Interviewer: The target is a SKP1-like protein from Brassiceae, possibly a single domain of it: MEMFVLKSSDDESFEVDEAVVLQSQLLSNLFEDCSGARECKIEEVTGQVLSKVVEYCKSHVVDGGDSSSSSSAAGDALKKWDDKFITRMDLSMVLDLIMTANYLNIKGLFDLTCQRVADEIAACKDHKEIRTKFGIVSDYTAEEEAEGRDGDTCDDTIASEGVGYSCL

The starting design is a 67-residue minibinder: RRRRRRLLRIIRIIVDEFDDVIRNNPGDEEAIFEASRRARKKAGEYAEDDPDLRDIADSLIDKLASR

A model of the two together, with the target as the first chain:
Amino acid sequence: MEMFVLKSSDDESFEVDEAVVLQSQLLSNLFEDCSGARECKIEEVTGQVLSKVVEYCKSHVVDGGDSSSSSSAAGDALKKWDDKFITRMDLSMVLDLIMTANYLNIKGLFDLTCQRVADEIAACKDHKEIRTKFGIVSDYTAEEEAEGRDGDTCDDTIASEGVGYSCL
Amino acid sequence: RRRRRRLLRIIRIIVDEFDDVIRNNPGDEEAIFEASRRARKKAGEYAEDDPDLRDIADSLIDKLASR
């Protein structure tokens, strides 16, 4: 069992085993391509967000790599854990986790967080409730006009593969 | 921060297109299909420059449509 260190943008360190790393396609590819590397700094992710990612991944480790274990009872227990994990979570943190899970390519976490957001949308009666629930401060209409939608090429396309990690 | 703001804009786009279905036609598969189509089109146009945001939008729409 190999141990790896994940560092957050604010320099918090998380020591994880290989089973956790394998859940992220991005990290798996990184450590395979950078032979011998055992540490990665994730520049886009704070320690608070990263701690939640690690918590999720540690709870979804399959001991011994047994992928043939598909018991209904084991699946039910994991679903209950997932429900508890995501239901207690601040919606602000859920939004951060959606983006982080998508970036790190952690499918289970991405699905779980997306489901939570979809459930919150379906539970809302109107747009005012959505804005309150998600903490939306509406200034993006003015920002949209200020950005000039008709041909400014510098903004989001500059970081087409925005890398939130460094392999040292 | 900018991506988070853009994600919130995408959520609003999706809510705008699904509002009627959620309130009035929750089991109407045809209405769900049309709301999904409109939401994908509008969210996709908004996030055409960001494949990650498009992936998130598509996943959210899929979850709403299959609830």
């Amino acid at each position: 069992m190999e141990m790896f260190v994940l560092k957050s943008s604010d320099d918090e360190s998380f020591e994880v085993d290989e089973a956790v790393v394998l859940q992220s396609q991005l990290l798996s590819n990184l450590f395979e391509d950078c032979s011998g590397a055992r540490e990665c700094k994730i520049e886009e992710v704070t320690g608070q967000v990263l701690s939640k990612v690690v918590e999720y991944c540690k709870s979804h480790v399959v001991d011994g790599g047994d992928s043939s274990s598909s018991s209904s009872a084991a699946g039910d227990a994991l679903k209950k854990w997932d429900d508890k994990f995501i239901t207690r979570m601040d919606l602000s943190m859920v939004l951060d986790l959606i983006m982080t899970a998508n970036y790190l390519n952690i499918k289970g976490l991405f699905d779980l967080t997306c489901q939570r957001v979809a459930d919150e949308i379906a539970a809302c009666k109107d747009h005012k409730e959505i804005r309150t629930k998600f903490g939306i401060v509406s200034d993006y209409t003015a920002e949209e006009e200020a950005e000039g939608r008709d041909g400014d090429t510098c903004d989001d396309t500059i970081a087409s593969e925005g890398v939130g990690y460094s392999c040292l | 921060r900018r991506r988070r703001r853009r994600l919130l804009r995408i959520i609003r786009i999706i809510v705008d297109e699904f509002d009627d279905v959620i309130r009035n036609n929750p089991g109407d598969e045809e209405a769900i299909f049309e709301a999904s189509r409109r939401a994908r089109k509008k969210a996709g146009e908004y996030a055409e420059d960001d494949p990650d945001l498009r992936d998130i939008a598509d996943s959210l729409i899929d979850k709403l449509a299959s609830r």

How does it sit?

Designer: Its first and third helices lie against a largely helical, hydrophobic surface. In helix 1, Leu7, Leu8, Ile11 and Val15 cover target residues including Leu95, Met99, Ile121 and Phe134. In helix 3, Ile56, Leu60 and Leu64 follow the target's Phe110, Cys114, Val117 and Ala118. All structures and outcomes here are computed, and none has been confirmed by experiment.

Interviewer: What does Val15Ile/Leu60Asn do to the binder?

Designer: Val15 touches the target's Ile121, His127 and Ile130, and Leu60 its Cys114 and Val117. Predicted binding is greatly reduced. Both replacements keep those neighbours, but binder Asp16 loses its hydrogen bond to His127. A polar amide probably suits the greasy patch poorly, though crowding by isoleucine could also contribute.

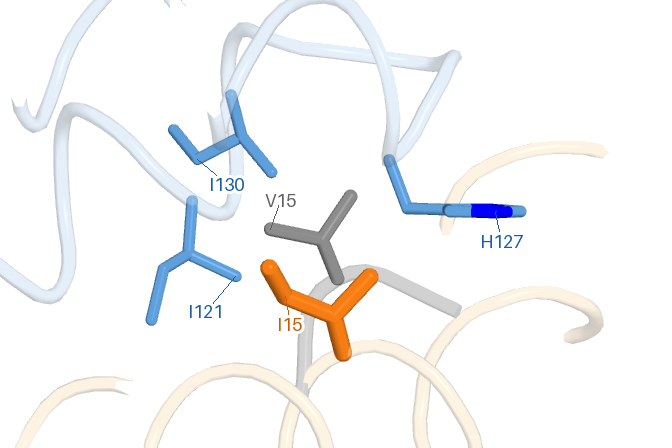
Val15Ile beside target Ile121, His127 and Ile130, with the old side chain gray, the new one orange and target residues blue. The close-ups each come from a single predicted structure, whose polar contacts are dashed; a bond that most other predictions lack is treated as absent in the text.

Interviewer: And Val15Ala/Arg67Gln?

Designer: Val15 has the same starting contacts, and Arg67, at the binder's tip, rests on target Ala122. This pair improves predicted binding and becomes the working design. The binder shifts: Ala15 touches target Ile130, Gln67 hydrogen-bonds to target Asp119, and Lys63 forms a salt bridge with target Asp111. A smaller residue at 15 may let the helices settle better, but either mutation could be responsible.

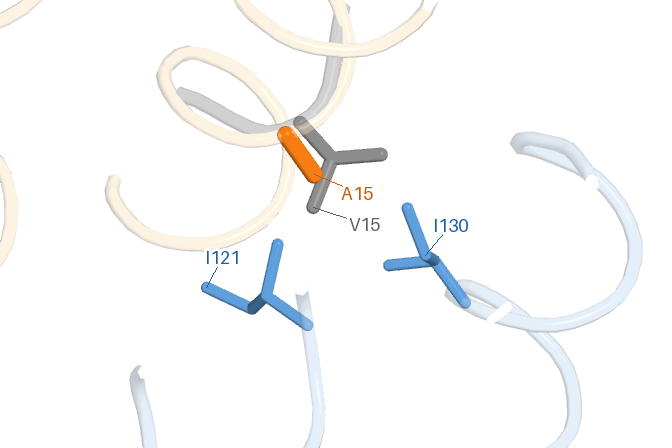
Val15Ala near target Ile121 and Ile130, with the old binder laid onto the new pose.

Interviewer: From there, what about Leu7Met/Gln67Leu?

Designer: Leu7 lies against the target's Leu95 and Met99, while Gln67 holds its Asp119. Predicted binding is reduced. Methionine keeps the same partners, whereas Leu67 only grazes the surface, so the lost hydrogen bond is a plausible cause.

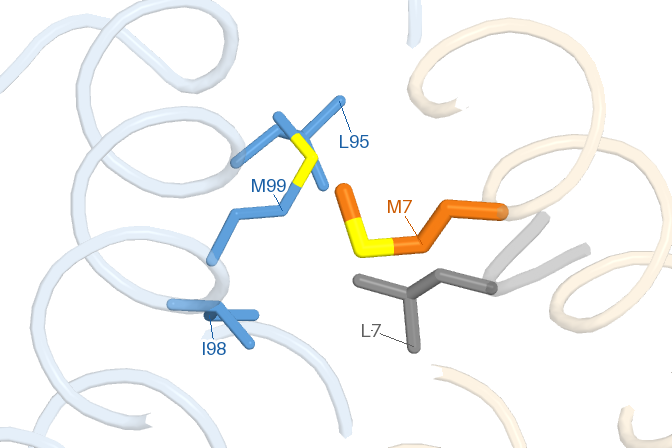
Leu7Met with target Leu95, Ile98 and Met99.

Interviewer: How does Ile11Phe/Lys63Asn fare?

Designer: Ile11 sits among the target's Val117, Ile121 and Phe134; Lys63 pairs with its Asp111 and leans on Cys114, Gln115 and Ala118. The mutant has reduced predicted binding. Phe11 trades Ile121 for target Leu95, and Asn63 retains only Gln115. The ring's bulk, the missing salt bridge or both may be to blame.

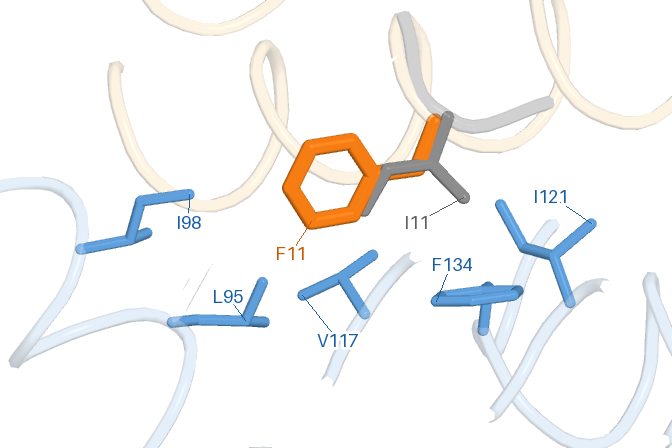
Ile11Phe among target Leu95, Val117, Ile121 and Phe134.

Interviewer: What happens with Tyr46Ile/Leu64Asn?

Designer: Tyr46, in helix 2, touches the target's Ile158, and Leu64 covers its Ala118 and Ile121. Predicted binding falls. Ile46 has no lasting contact, and Asn64 puts an amide against the same nonpolar pair, which probably offers little in return for the water it must shed.

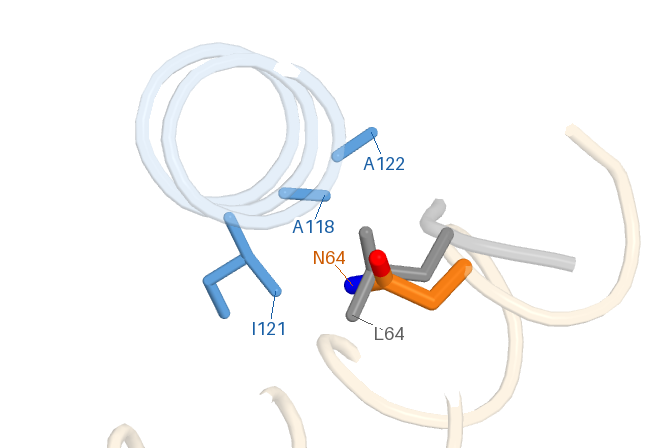
Leu64Asn facing target Ala118, Ile121 and Ala122.

Interviewer: And Arg2Tyr/Asp16Arg, both in helix 1?

Designer: Arg2 has no stable partner, and in the working design Asp16 only brushes target His127. Predicted binding is essentially unchanged. Neither replacement engages the target steadily, which suggests that these positions contribute little in this pose.

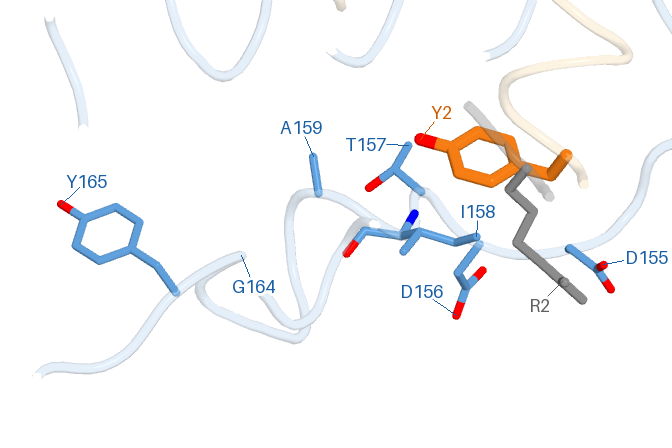
Arg2Tyr with target residues including Asp155, Ile158 and Tyr165.

Interviewer: What about Glu45Gln/Glu48Phe?

Designer: These glutamates, in helix 2 and the following loop, make no regular contact with the target. Replacing them leaves predicted binding about the same. The new residues find no partners either, so the lost charges and added ring seem to lie outside the interface.

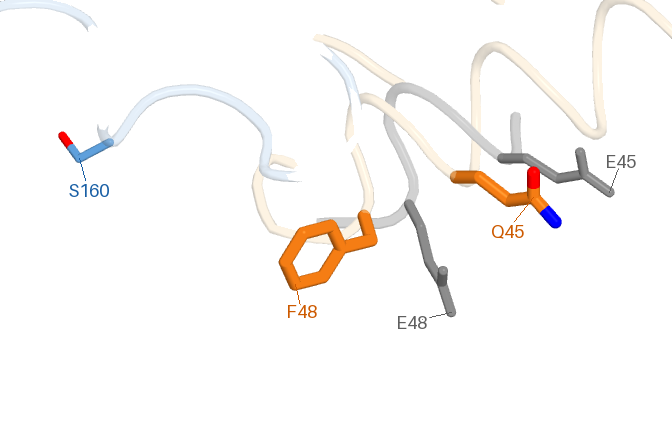
Glu45Gln/Glu48Phe with target Ser160.

Interviewer: What comes of Arg6His/Asp55Trp?

Designer: Arg6 in helix 1 has no settled contact, and Asp55 in helix 3 skims the target's Asn102 and Phe110. Predicted binding holds level. His6 stays free and Trp55 rests on Phe110, while binder Ser59 leaves target Cys114. The new contact may simply offset losses elsewhere.

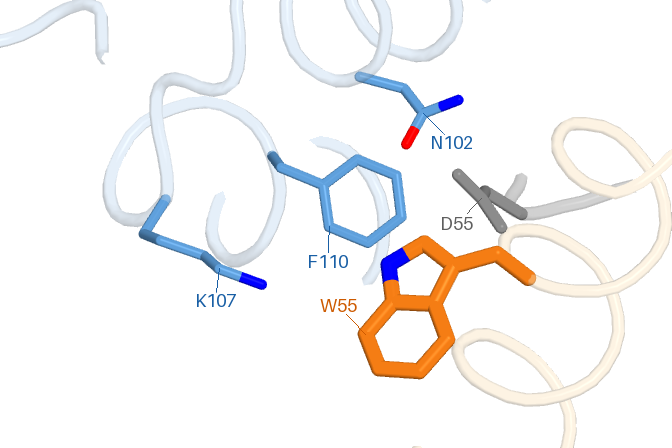
Asp55Trp near target Asn102, Lys107 and Phe110.

Interviewer: And Arg9Asn/Leu64Gly?

Designer: Arg9 in helix 1 currently has no steady partner, while Leu64 covers the target's Ala118 and Ile121. There is a large reduction in predicted binding. Asn9 is also unengaged, and Gly64 hardly reaches Ala118. Glycine removes the hydrophobic side chain and tends to loosen helices, making it the likelier cause.

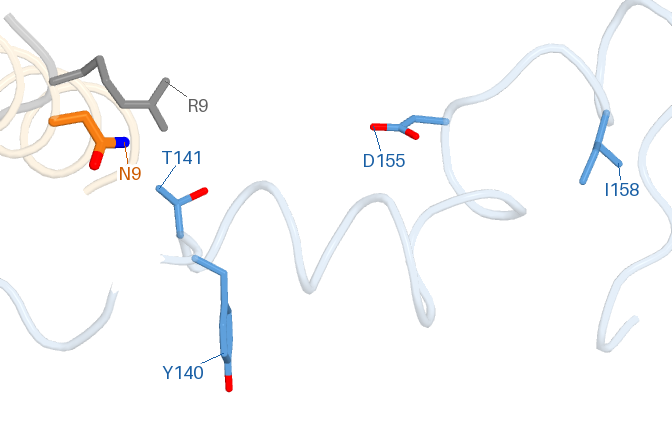
Arg9Asn with target Tyr140, Thr141, Asp155 and Ile158.

Interviewer: How about Arg2Tyr/Asp55Gln?

Designer: Arg2 is free, and Asp55 sits at the fringe of the target's Asn102 and Phe110. No real change in predicted binding follows. Tyr2 finds no lasting partner, while Gln55 hydrogen-bonds to Asn102. A bond at the rim competes with water, so it may be worth little.

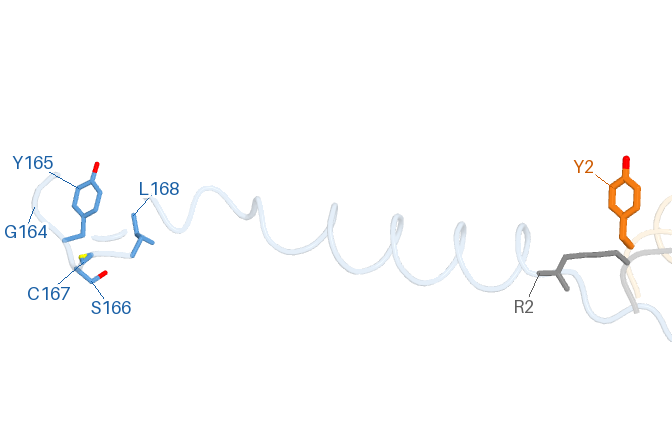
Arg2Tyr with the target's Gly164 to Leu168.

Interviewer: What does Arg2Lys/Leu8Arg do?

Designer: Arg2 is unengaged, but Leu8 nestles among the target's Leu95, Phe134 and Ile136. Predicted binding stays about where it was. Lys2 remains free, and Arg8 hydrogen-bonds to the backbone of Phe134, perhaps compensating for the lost packing. The working design still carries only Val15Ala/Arg67Gln.

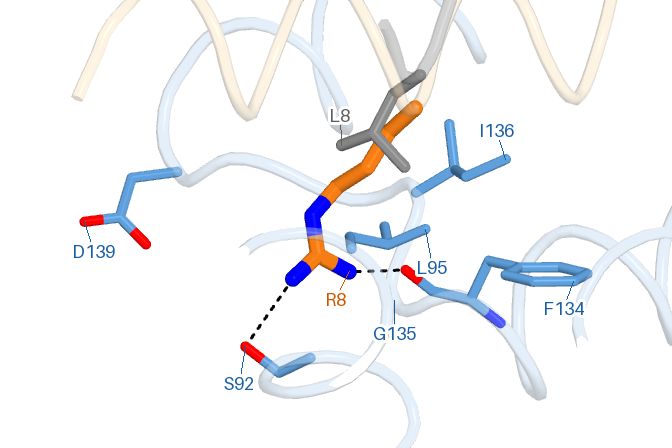
Leu8Arg beside target Leu95, Phe134 and Ile136.

Interviewer: And Arg12Asp/Ile22Leu?

Designer: Both are in helix 1, where Arg12 lies near another positive charge, target Arg131, and Ile22 touches target Ala122. Predicted binding is improved, and both mutations join the working design. In a shifted pose, Asp12 forms a salt bridge with the target's Arg131, hydrogen-bonds to its His127 and touches Ile136, though it also nears the negative Asp139. Leu22 reaches target Ile121 as well as Ala122. Relief of repulsion is a plausible reason, but the leucine's packing may contribute.

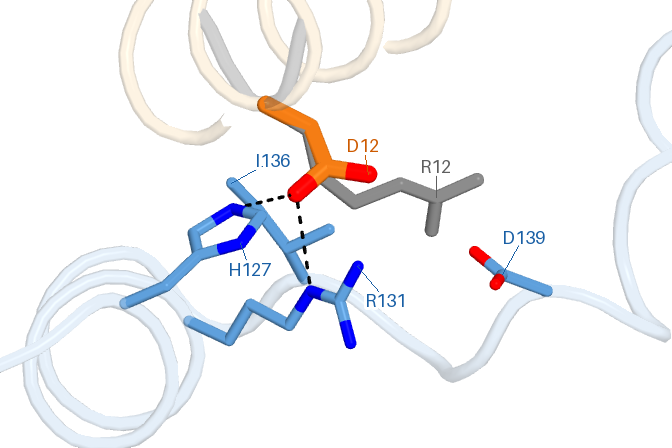
Arg12Asp near target His127, Arg131, Ile136 and Asp139, with the old binder laid onto the new pose.

Interviewer: On that background, what about Arg4Met/Leu60Ile?

Designer: Arg4, in helix 1, hydrogen-bonds to the target's Ser92 and pairs with its Asp96; Leu60 meets its Cys114 and Val117. Predicted binding is effectively unchanged. Met4 lies along the target's Leu95, Asp96 and Met99, and Ile60 keeps the leucine's partners. Nonpolar packing can apparently stand in for the polar bonds at position 4.

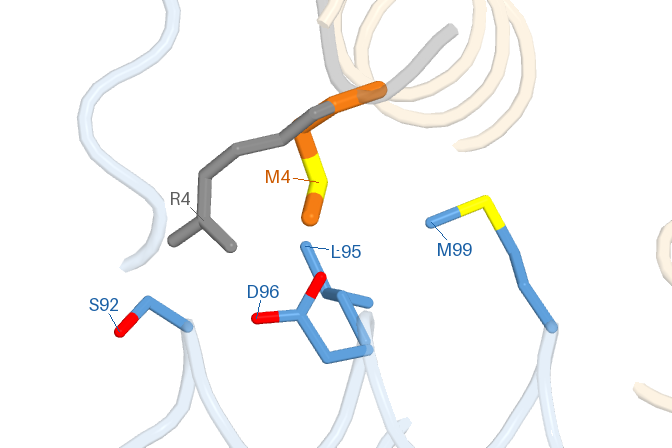
Arg4Met with target Ser92, Leu95, Asp96 and Met99.

Interviewer: And Asp16Leu/Leu60Ile?

Designer: Asp16 now hydrogen-bonds to the target's His127, and Leu60 still covers its Cys114 and Val117. This mutant also leaves predicted binding level. Leu16 touches His127 without the bond, and Ile60 preserves the packing. That bond seems dispensable, and position 60 appears to accept a similar hydrophobic residue.

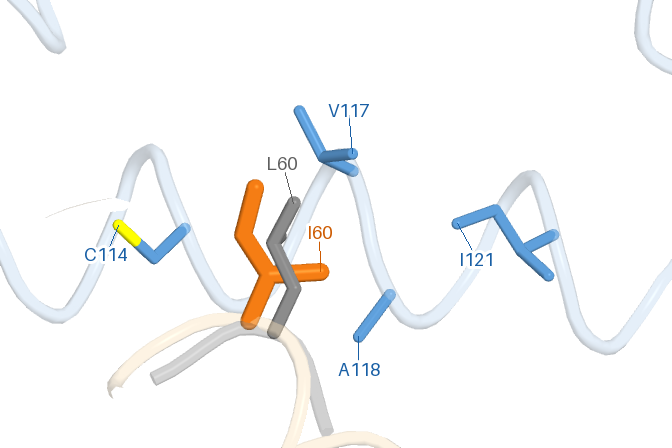
Leu60Ile facing target Cys114, Val117, Ala118 and Ile121.

Interviewer: How does Arg9Asn/Tyr46Asp fare?

Designer: In the present pose, Arg9 forms a salt bridge with target Glu145, which Tyr46 lightly touches. The pair reduces predicted binding. Neither new residue holds a contact. Removing a positive charge and adding a negative one near that glutamate could each be unfavorable.

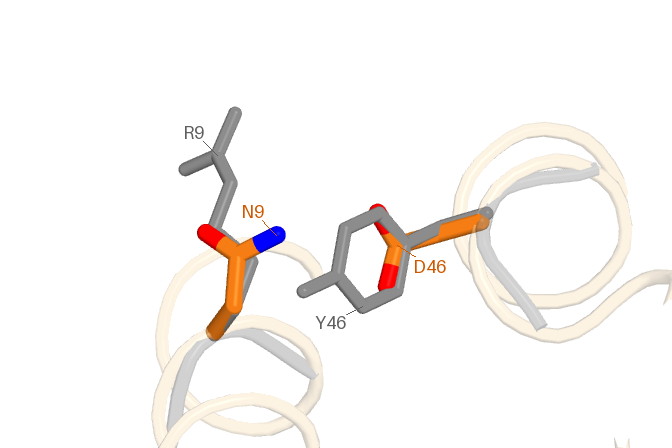
Arg9Asn/Tyr46Asp, with the old binder laid onto the new pose and no target residue close enough to draw.

Interviewer: What about Leu8Ala/Ile11Val?

Designer: Leu8 contacts the target's Leu95, Phe134 and Ile136, and Ile11 its Val117 and Phe134. Predicted binding drops. Ala8 scarcely reaches the leucine's partners, while Val11 keeps its own and adds target Ile121. The likely cost is at position 8, where alanine, unlike arginine, offers nothing in place of the lost packing, though the two mutations are not separated.

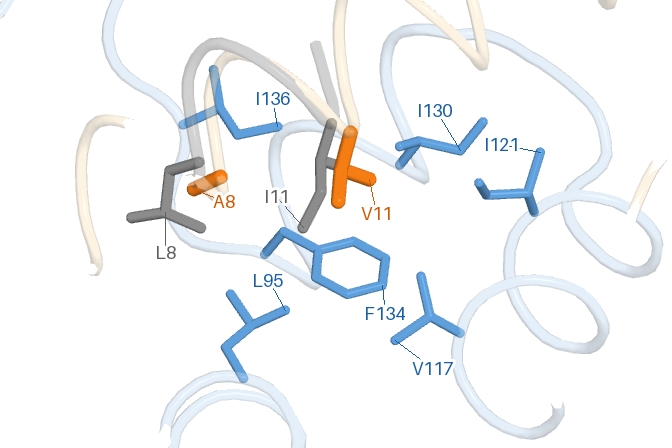
Leu8Ala/Ile11Val among target Leu95, Val117, Ile121, Phe134 and Ile136.

Interviewer: And Arg2His/Asp12Phe?

Designer: Arg2 is free, while Asp12 bonds with the target's His127 and Arg131. Predicted binding is much the same. His2 stays unengaged, and Phe12 lies against the target's Ile130, Arg131 and Phe134. The salt bridge therefore looks replaceable: aspartate and phenylalanine both make contacts without putting a positive charge beside Arg131.

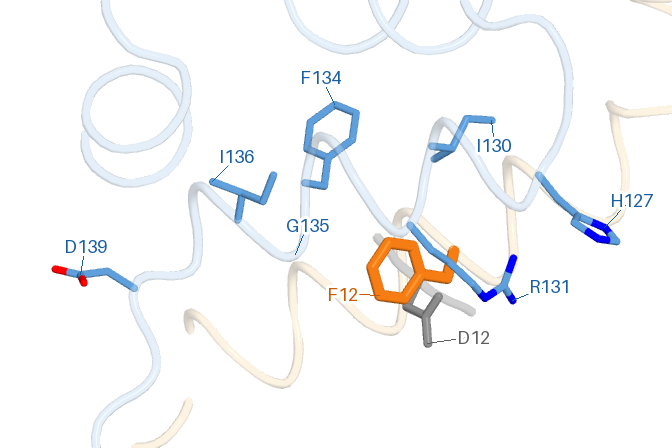
Asp12Phe near target His127, Ile130, Arg131 and Phe134.

Interviewer: Which design comes out best overall?

Designer: The one carrying Arg12Asp/Val15Ala/Ile22Leu/Arg67Gln. Its predicted binding is greatly improved over the start, and its interface is modelled with confidence. Its sequence is: RRRRRRLLRIIDIIADEFDDVLRNNPGDEEAIFEASRRARKKAGEYAEDDPDLRDIADSLIDKLASQ

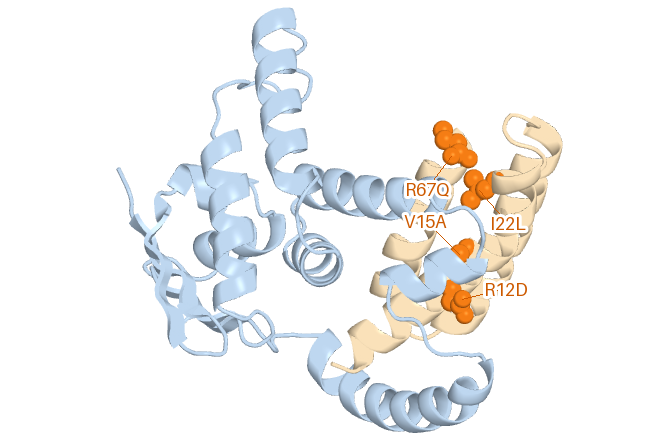
The final complex, with the target pale blue, the binder pale orange and side chains that differ from the start as orange spheres.

Interviewer: So what does this target want from a binder?

Designer: The predictions favor a hydrophobic face across two helices: binder Leu8 and Ile11 around the target's Phe134, leucine or isoleucine at 60 against its Cys114 and Val117, and binder Leu64 over its Ala118 and Ile121. Around that face, they favor a small residue at 15, leucine at 22, glutamine at 67, and aspartate or phenylalanine at 12, while keeping binder Arg9 and Lys63. Binder positions 2, 4, 6, 16, 45, 48 and 55 tolerate the replacements tried.

The mutations come in pairs, so individual preferences are inferences. With that caution, the predictions argue against asparagine at 60 or 64, glycine at 64, alanine at 8, a bulky ring at 11, and a positive charge at 12 facing the target's Arg131.